Researcher: The target is a phage head-tail adapter protein from Methanobrevibacter, possibly just one domain of it.

Target sequence: MTIPLFPNEEMCIYTLENKGYDYYGQNNEYVFKEKASIDMQPYSPSSSLREFGKILEDTYTVIFDIDVEISDTDQIIINNVKYEIVGSVETWNHGVLPHKEMLIKKLRKGDP

The starting design, an 89-residue minibinder: PSYREKVEELLNFLREAARNGDLSDDQRRQLRRFLRAFRRIIAAAPSLSAEETNARLFRLGRRVQRLLFQVYREVQRRQQRQQRQHHHQ

Where does it sit on the target?

Modeller: The site takes in the target's N-terminal stretch, including Met1, Leu5 and Phe6, a loop running from Asn93 to Leu97, and strand residues such as Asp39, Gln41, Trp92 and Glu101. The binder meets it with helices 1 and 3. Nothing here comes from an assay: the structures and all effects on binding are computed predictions.

Researcher: The first step changes the binder's tyrosine 72 to aspartate, in helix 3. What happens?

Modeller: It is predicted to improve binding greatly, and this design becomes the current lead. Tyr72 rests against the target's Leu97, whereas Asp72 touches Gly95 and hydrogen-bonds to the backbone of Val96 and Leu97. A short carboxylate probably suits this loop because it can accept hydrogen bonds from exposed backbone NH groups.

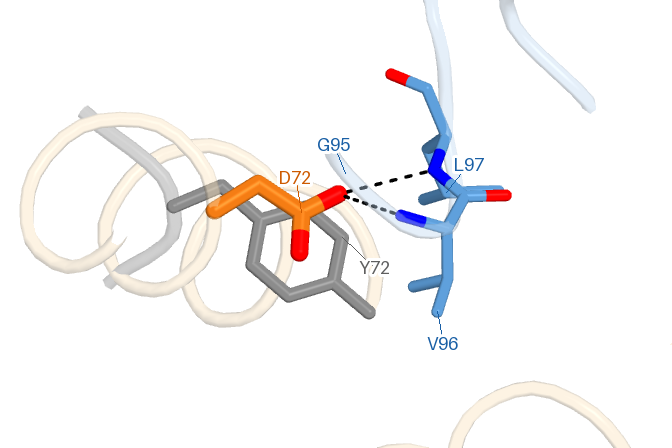
Tyrosine 72 (gray) to aspartate (orange), with the target's Gly95, Val96 and Leu97 in blue. In every panel, a dashed line is a polar contact in that particular model; some don't hold up in repeat predictions, and the text doesn't count them.

Researcher: And arginine 77 to glutamate, further along that helix?

Modeller: Predicted binding is essentially unchanged, so Arg77 stays. Either side chain lies against the target's Trp92, which suggests that the sign of the charge matters little here.

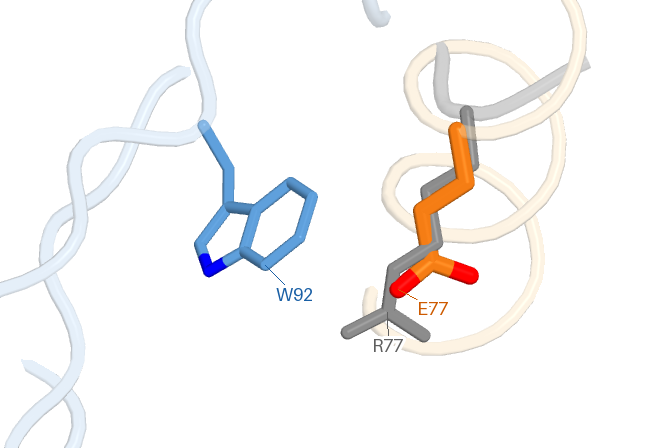
Arginine 77 to glutamate, beside the target's Trp92.

Researcher: In helix 1, what about lysine 6 to tryptophan?

Modeller: That is predicted to impair binding severely, and Lys6 is kept. The lysine lies along the target's Phe6, but the variant cannot be placed on the target with confidence. A rigid double ring may not fit where a flexible chain does, though there are no reliable new contacts to confirm that.

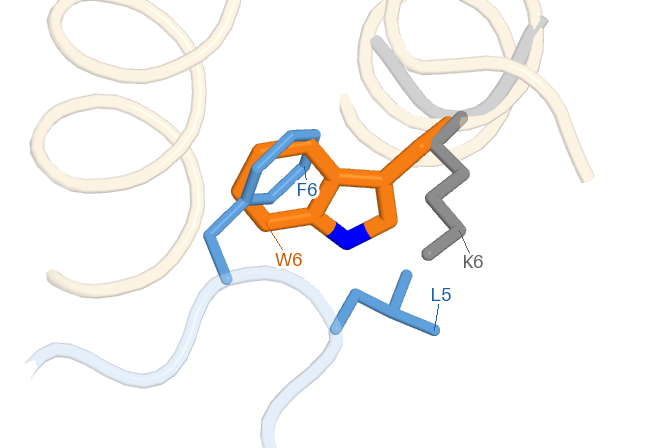
Lysine 6 to tryptophan, superimposed on the earlier design's pose near the target's Leu5 and Phe6.

Researcher: Next door, valine 7 to tyrosine?

Modeller: This replacement is predicted to impair binding and is set aside. Val7 sits against the target's Phe6, while the larger tyrosine hardly reaches it. The long ring probably has to point elsewhere, giving up a close hydrophobic contact.

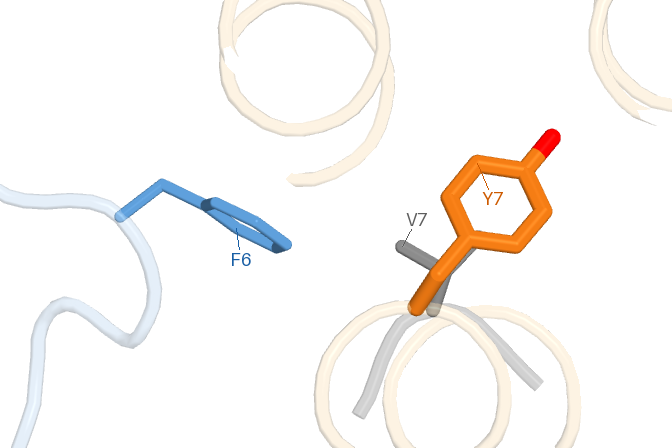
Valine 7 to tyrosine, with the target's Phe6.

Researcher: How does phenylalanine 13 to aspartate fare, also in helix 1?

Modeller: Modelled binding stays about level, and the current lead keeps Phe13. Both residues touch the target's Val96. Since a small charged group can stand in for the ring, this contact seems to contribute little in this design.

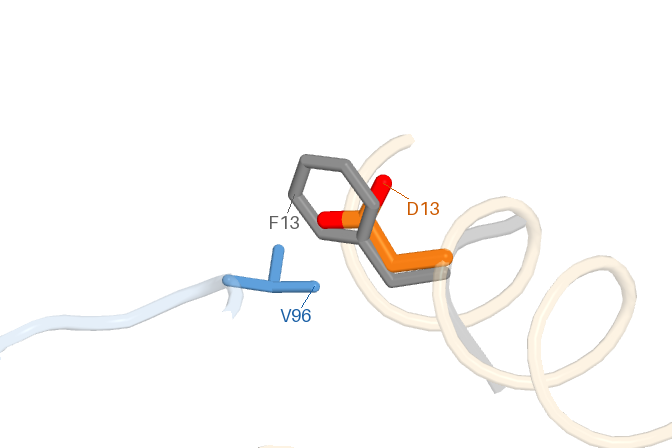
Phenylalanine 13 to aspartate, next to the target's Val96.

Researcher: What about valine 7 to isoleucine?

Modeller: It is predicted to improve binding, so Ile7 joins the current lead. Like valine, it contacts the target's Phe6, although the binder's Leu10 loses touch with that ring. Isoleucine keeps valine's branched shape and adds one carbon, so it plausibly fills the space more snugly without tyrosine's bulk.

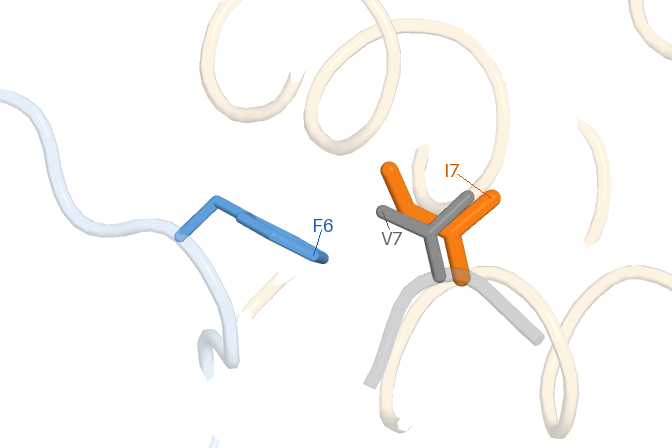
Valine 7 to isoleucine, with the target's Phe6.

Researcher: Staying in helix 1, glutamate 9 to phenylalanine?

Modeller: This step is predicted to impair binding, and the current lead stands. Glu9 only grazes the target's Met1, while Phe9 lies against both Met1 and Leu97. Over on helix 3, however, Asp72 and Gln76 lose their hydrogen bonds to the target backbone at Leu97 and Asn93, respectively. The added hydrophobic contact may come at the expense of the fit to that loop.

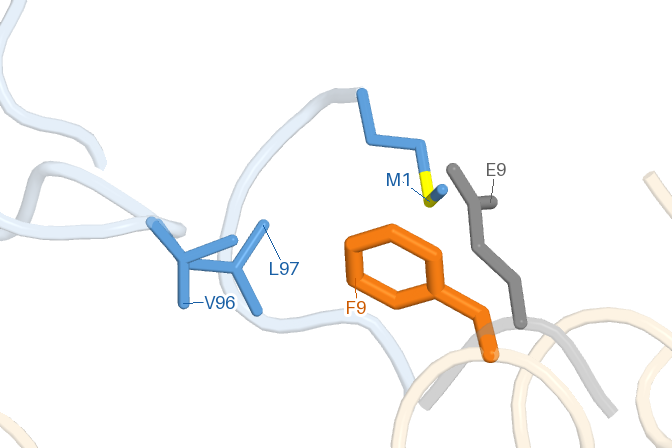
Glutamate 9 to phenylalanine, among the target's Met1, Val96 and Leu97.

Researcher: And its neighbour, leucine 10 to valine?

Modeller: Valine is predicted to impair binding, so Leu10 remains. Leucine spans the target's Leu5 and Leu97, whereas valine merely brushes Leu5, and the same hydrogen bonds from the binder's Asp72 and Gln76 disappear. Valine appears too short to bridge the N-terminal stretch and the loop.

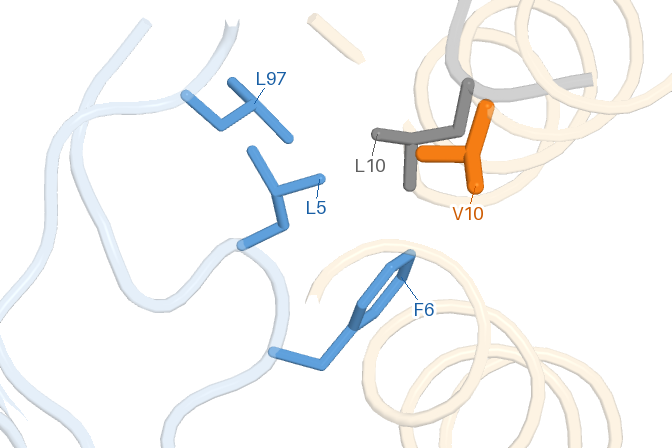
Leucine 10 to valine, with the target's Leu5, Phe6 and Leu97.

Researcher: What if glutamate 9 to phenylalanine comes together with leucine 68 to alanine, in helix 3?

Modeller: The pair is predicted to improve binding, and both replacements enter the current lead. Phe9 again meets the target's Met1 and Leu97, while Ala68 largely gives up leucine's contact with Leu97. The binder's Leu10 now reaches the target's Phe6, and its Phe13 reaches Leu97, though helix 3 loses contacts with the target's Pro4, Pro7 and Met40. Because Phe9 alone is unfavorable, I infer that trimming residue 68 relieves crowding around Leu97. No variant shows what Ala68 does without Phe9.

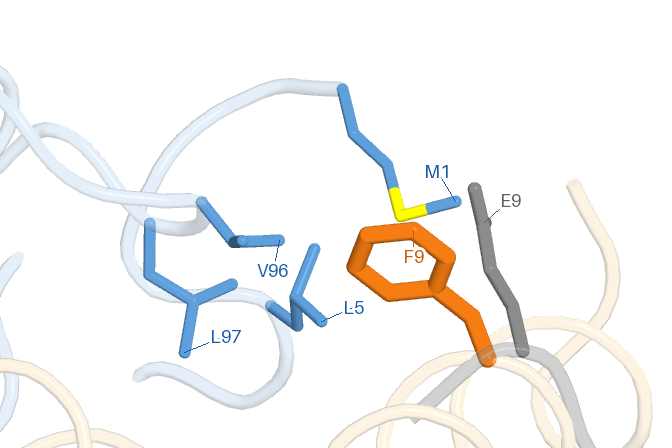
Glutamate 9 to phenylalanine, with the target's Met1, Leu5, Val96 and Leu97.

Researcher: Back in helix 1, what does leucine 10 to tryptophan do?

Modeller: It is predicted to impair binding sharply and is not kept. Leu10 contacts the target's Leu5, Phe6 and Leu97. Tryptophan trades Leu5 for Ile3 and Pro4, and hydrogen-bonds to the Pro4 backbone. Meanwhile the binder's Lys6 and Phe9 let go of the target's Leu5 and Met1, respectively. The big ring probably distorts the fit around it, despite its own new contacts.

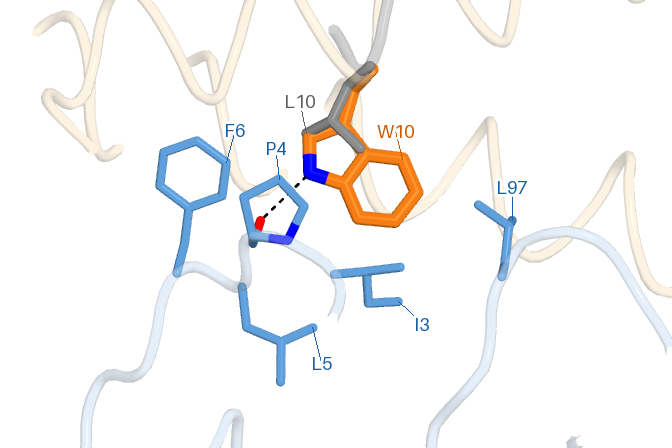
Leucine 10 to tryptophan, amid the target's Ile3, Pro4, Leu5, Phe6 and Leu97.

Researcher: In helix 3, arginine 77 to tryptophan?

Modeller: No appreciable change in binding is predicted, and Arg77 stays. Tryptophan leans on the target's Trp92 just as arginine does. Positive, negative and aromatic side chains all seem acceptable here.

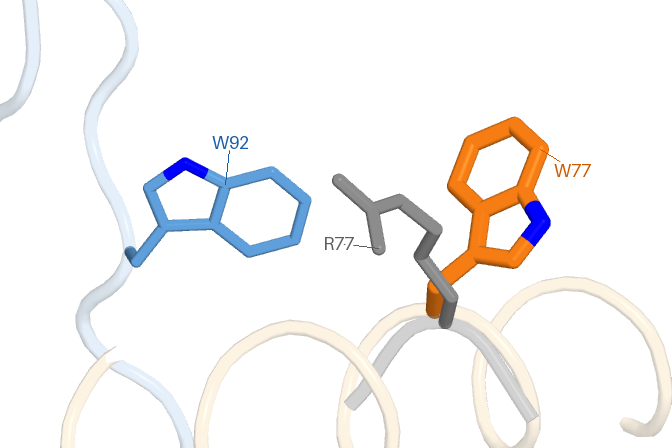
Arginine 77 to tryptophan, beside the target's Trp92.

Researcher: How about phenylalanine 9 to tyrosine?

Modeller: Binding is expected to stay much the same, so the current lead retains Phe9. Both rings reach from helix 1 to the target's Met1 and Leu97, and the added hydroxyl apparently makes little difference.

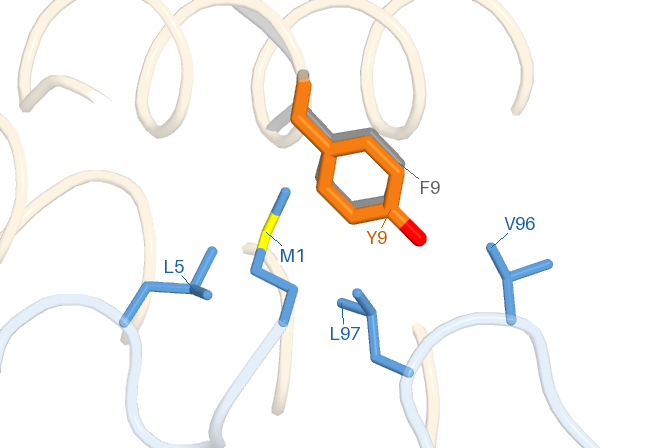
Phenylalanine 9 to tyrosine, near the target's Met1 and Leu97.

Researcher: And alanine 68 to valine, in helix 3?

Modeller: That replacement is predicted to impair binding, so Ala68 is retained. Valine makes fuller contact with the target's Leu97 than alanine does, but the binder's Leu10 and Phe13 both lose theirs. This fits the crowding idea: with Phe9 present, a larger residue 68 may compete with helix 1 for Leu97.

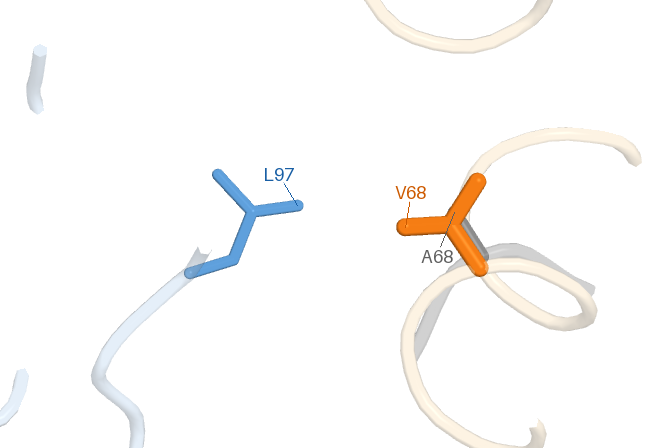
Alanine 68 to valine, next to the target's Leu97.

Researcher: Suppose phenylalanine 58 to tyrosine is combined with aspartate 72 to tyrosine, both in helix 3?

Modeller: Together they are predicted to impair binding, and neither is adopted. Tyr58 keeps the contact with the target's Phe6 and adds a hydrogen bond to the Pro7 backbone. Tyr72 lies against the target's His94, Gly95, Leu97 and His99 and bonds to the His94 backbone, but aspartate's hydrogen bonds to Val96 and Leu97 are gone. The first step makes that loss the likelier cause, although the two effects cannot be separated here.

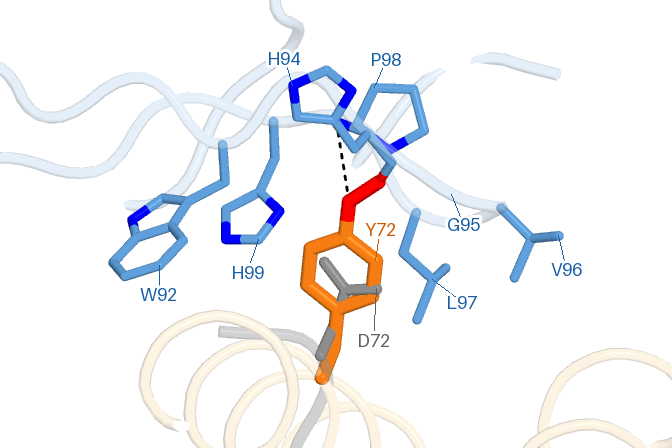
Aspartate 72 to tyrosine, with target residues including His94, Gly95, Val96, Leu97 and His99.

Researcher: Near the start of helix 1, tyrosine 3 to methionine?

Modeller: The predicted effect on binding is neutral, and Tyr3 stays. Methionine preserves the contact with the target's Phe6, so a ring seems unnecessary. The binder's Arg62 loses its hydrogen bond to the Phe6 backbone at no evident cost.

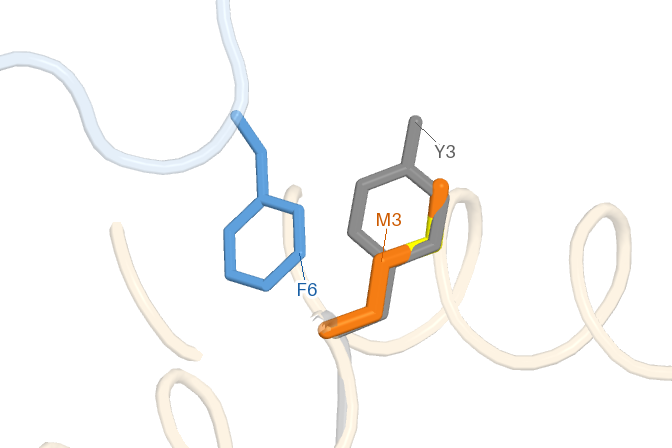
Tyrosine 3 to methionine, with the target's Phe6.

Researcher: What about glycine 61 to tryptophan along with arginine 62 to histidine, in helix 3?

Modeller: This pair is predicted to impair binding greatly, leaving the current lead in place. Gly61 just skims the target's Phe6, while Arg62 contacts Phe6 and Asn8, bonds to the Phe6 backbone and forms a salt bridge with Asp39. The variant has no dependable modelled position on the target. Tryptophan could collide with Phe6, and the shorter, mostly neutral histidine could forfeit the salt bridge; either or both may be responsible.

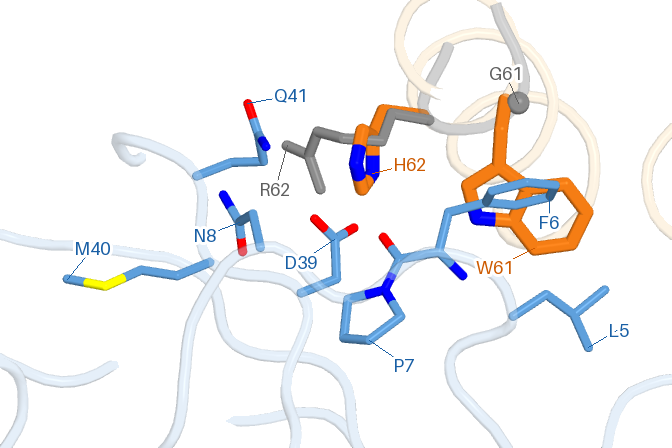
Glycine 61 to tryptophan and arginine 62 to histidine, overlaid on the earlier design's pose near the target's Phe6, Asn8 and Asp39.

Researcher: And glutamine 76 to phenylalanine, in the same helix?

Modeller: It is predicted to impair binding, so Gln76 stays. Glutamine touches the target's Trp92, His94 and Gly95 and hydrogen-bonds to the His94 backbone. Phenylalanine still meets Trp92 and His94, but its ring cannot make that bond, which may explain the result. The binder's Phe69 and Arg73 also lose packing against the target's Pro4 and Glu101, respectively.

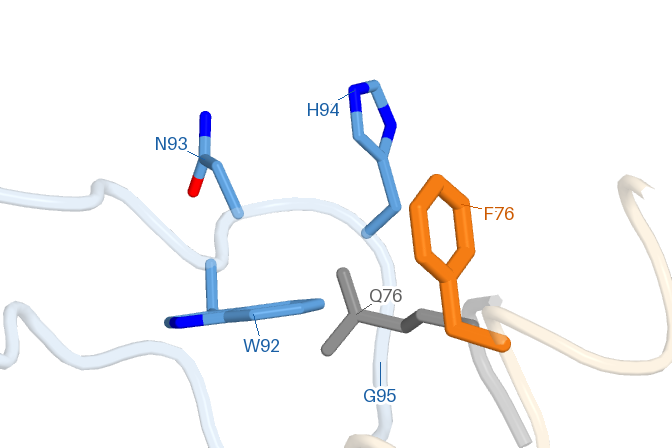
Glutamine 76 to phenylalanine, by the target's Trp92, Asn93, His94 and Gly95.

Researcher: Which design comes out best overall?

Modeller: The one carrying valine 7 to isoleucine, glutamate 9 to phenylalanine, leucine 68 to alanine and tyrosine 72 to aspartate. This set is predicted to improve binding greatly over the start, and the interface is modelled with confidence.

Its sequence: PSYREKIEFLLNFLREAARNGDLSDDQRRQLRRFLRAFRRIIAAAPSLSAEETNARLFRLGRRVQRLAFQVDREVQRRQQRQQRQHHHQ

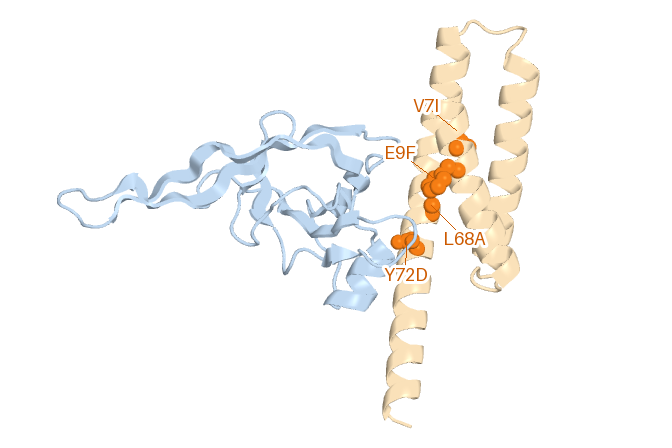
The whole final complex, with the target pale blue, the binder pale orange and the side chains that differ from the start as orange spheres.

Researcher: So what does this target want from a binder?

Modeller: Around the target's Leu5, Phe6 and Leu97, the predictions favor closely sized hydrophobic side chains: isoleucine at binder position 7, leucine at 10, and phenylalanine or tyrosine at 9 paired with alanine at 68. Along the target's backbone from His94 to Leu97, they favor hydrogen-bonding partners, namely aspartate at 72 and glutamine at 76.

The modelled interface also rests on the binder's Lys6 and Gln65 at the N-terminal stretch, its Phe69 in a largely hydrophobic patch, and its Arg62, Arg66 and Arg73 facing the target's Asp39, Gln41 and Glu101. Of these, only Lys6 is varied alone. Binder positions 3, 13 and 77 tolerate the replacements tried.

The predictions argue against tryptophan at 6 or 10, Trp61 combined with His62, tyrosine at 7, valine at 10, a larger residue at 68 alongside Phe9, and aromatic rings in place of Asp72 or Gln76.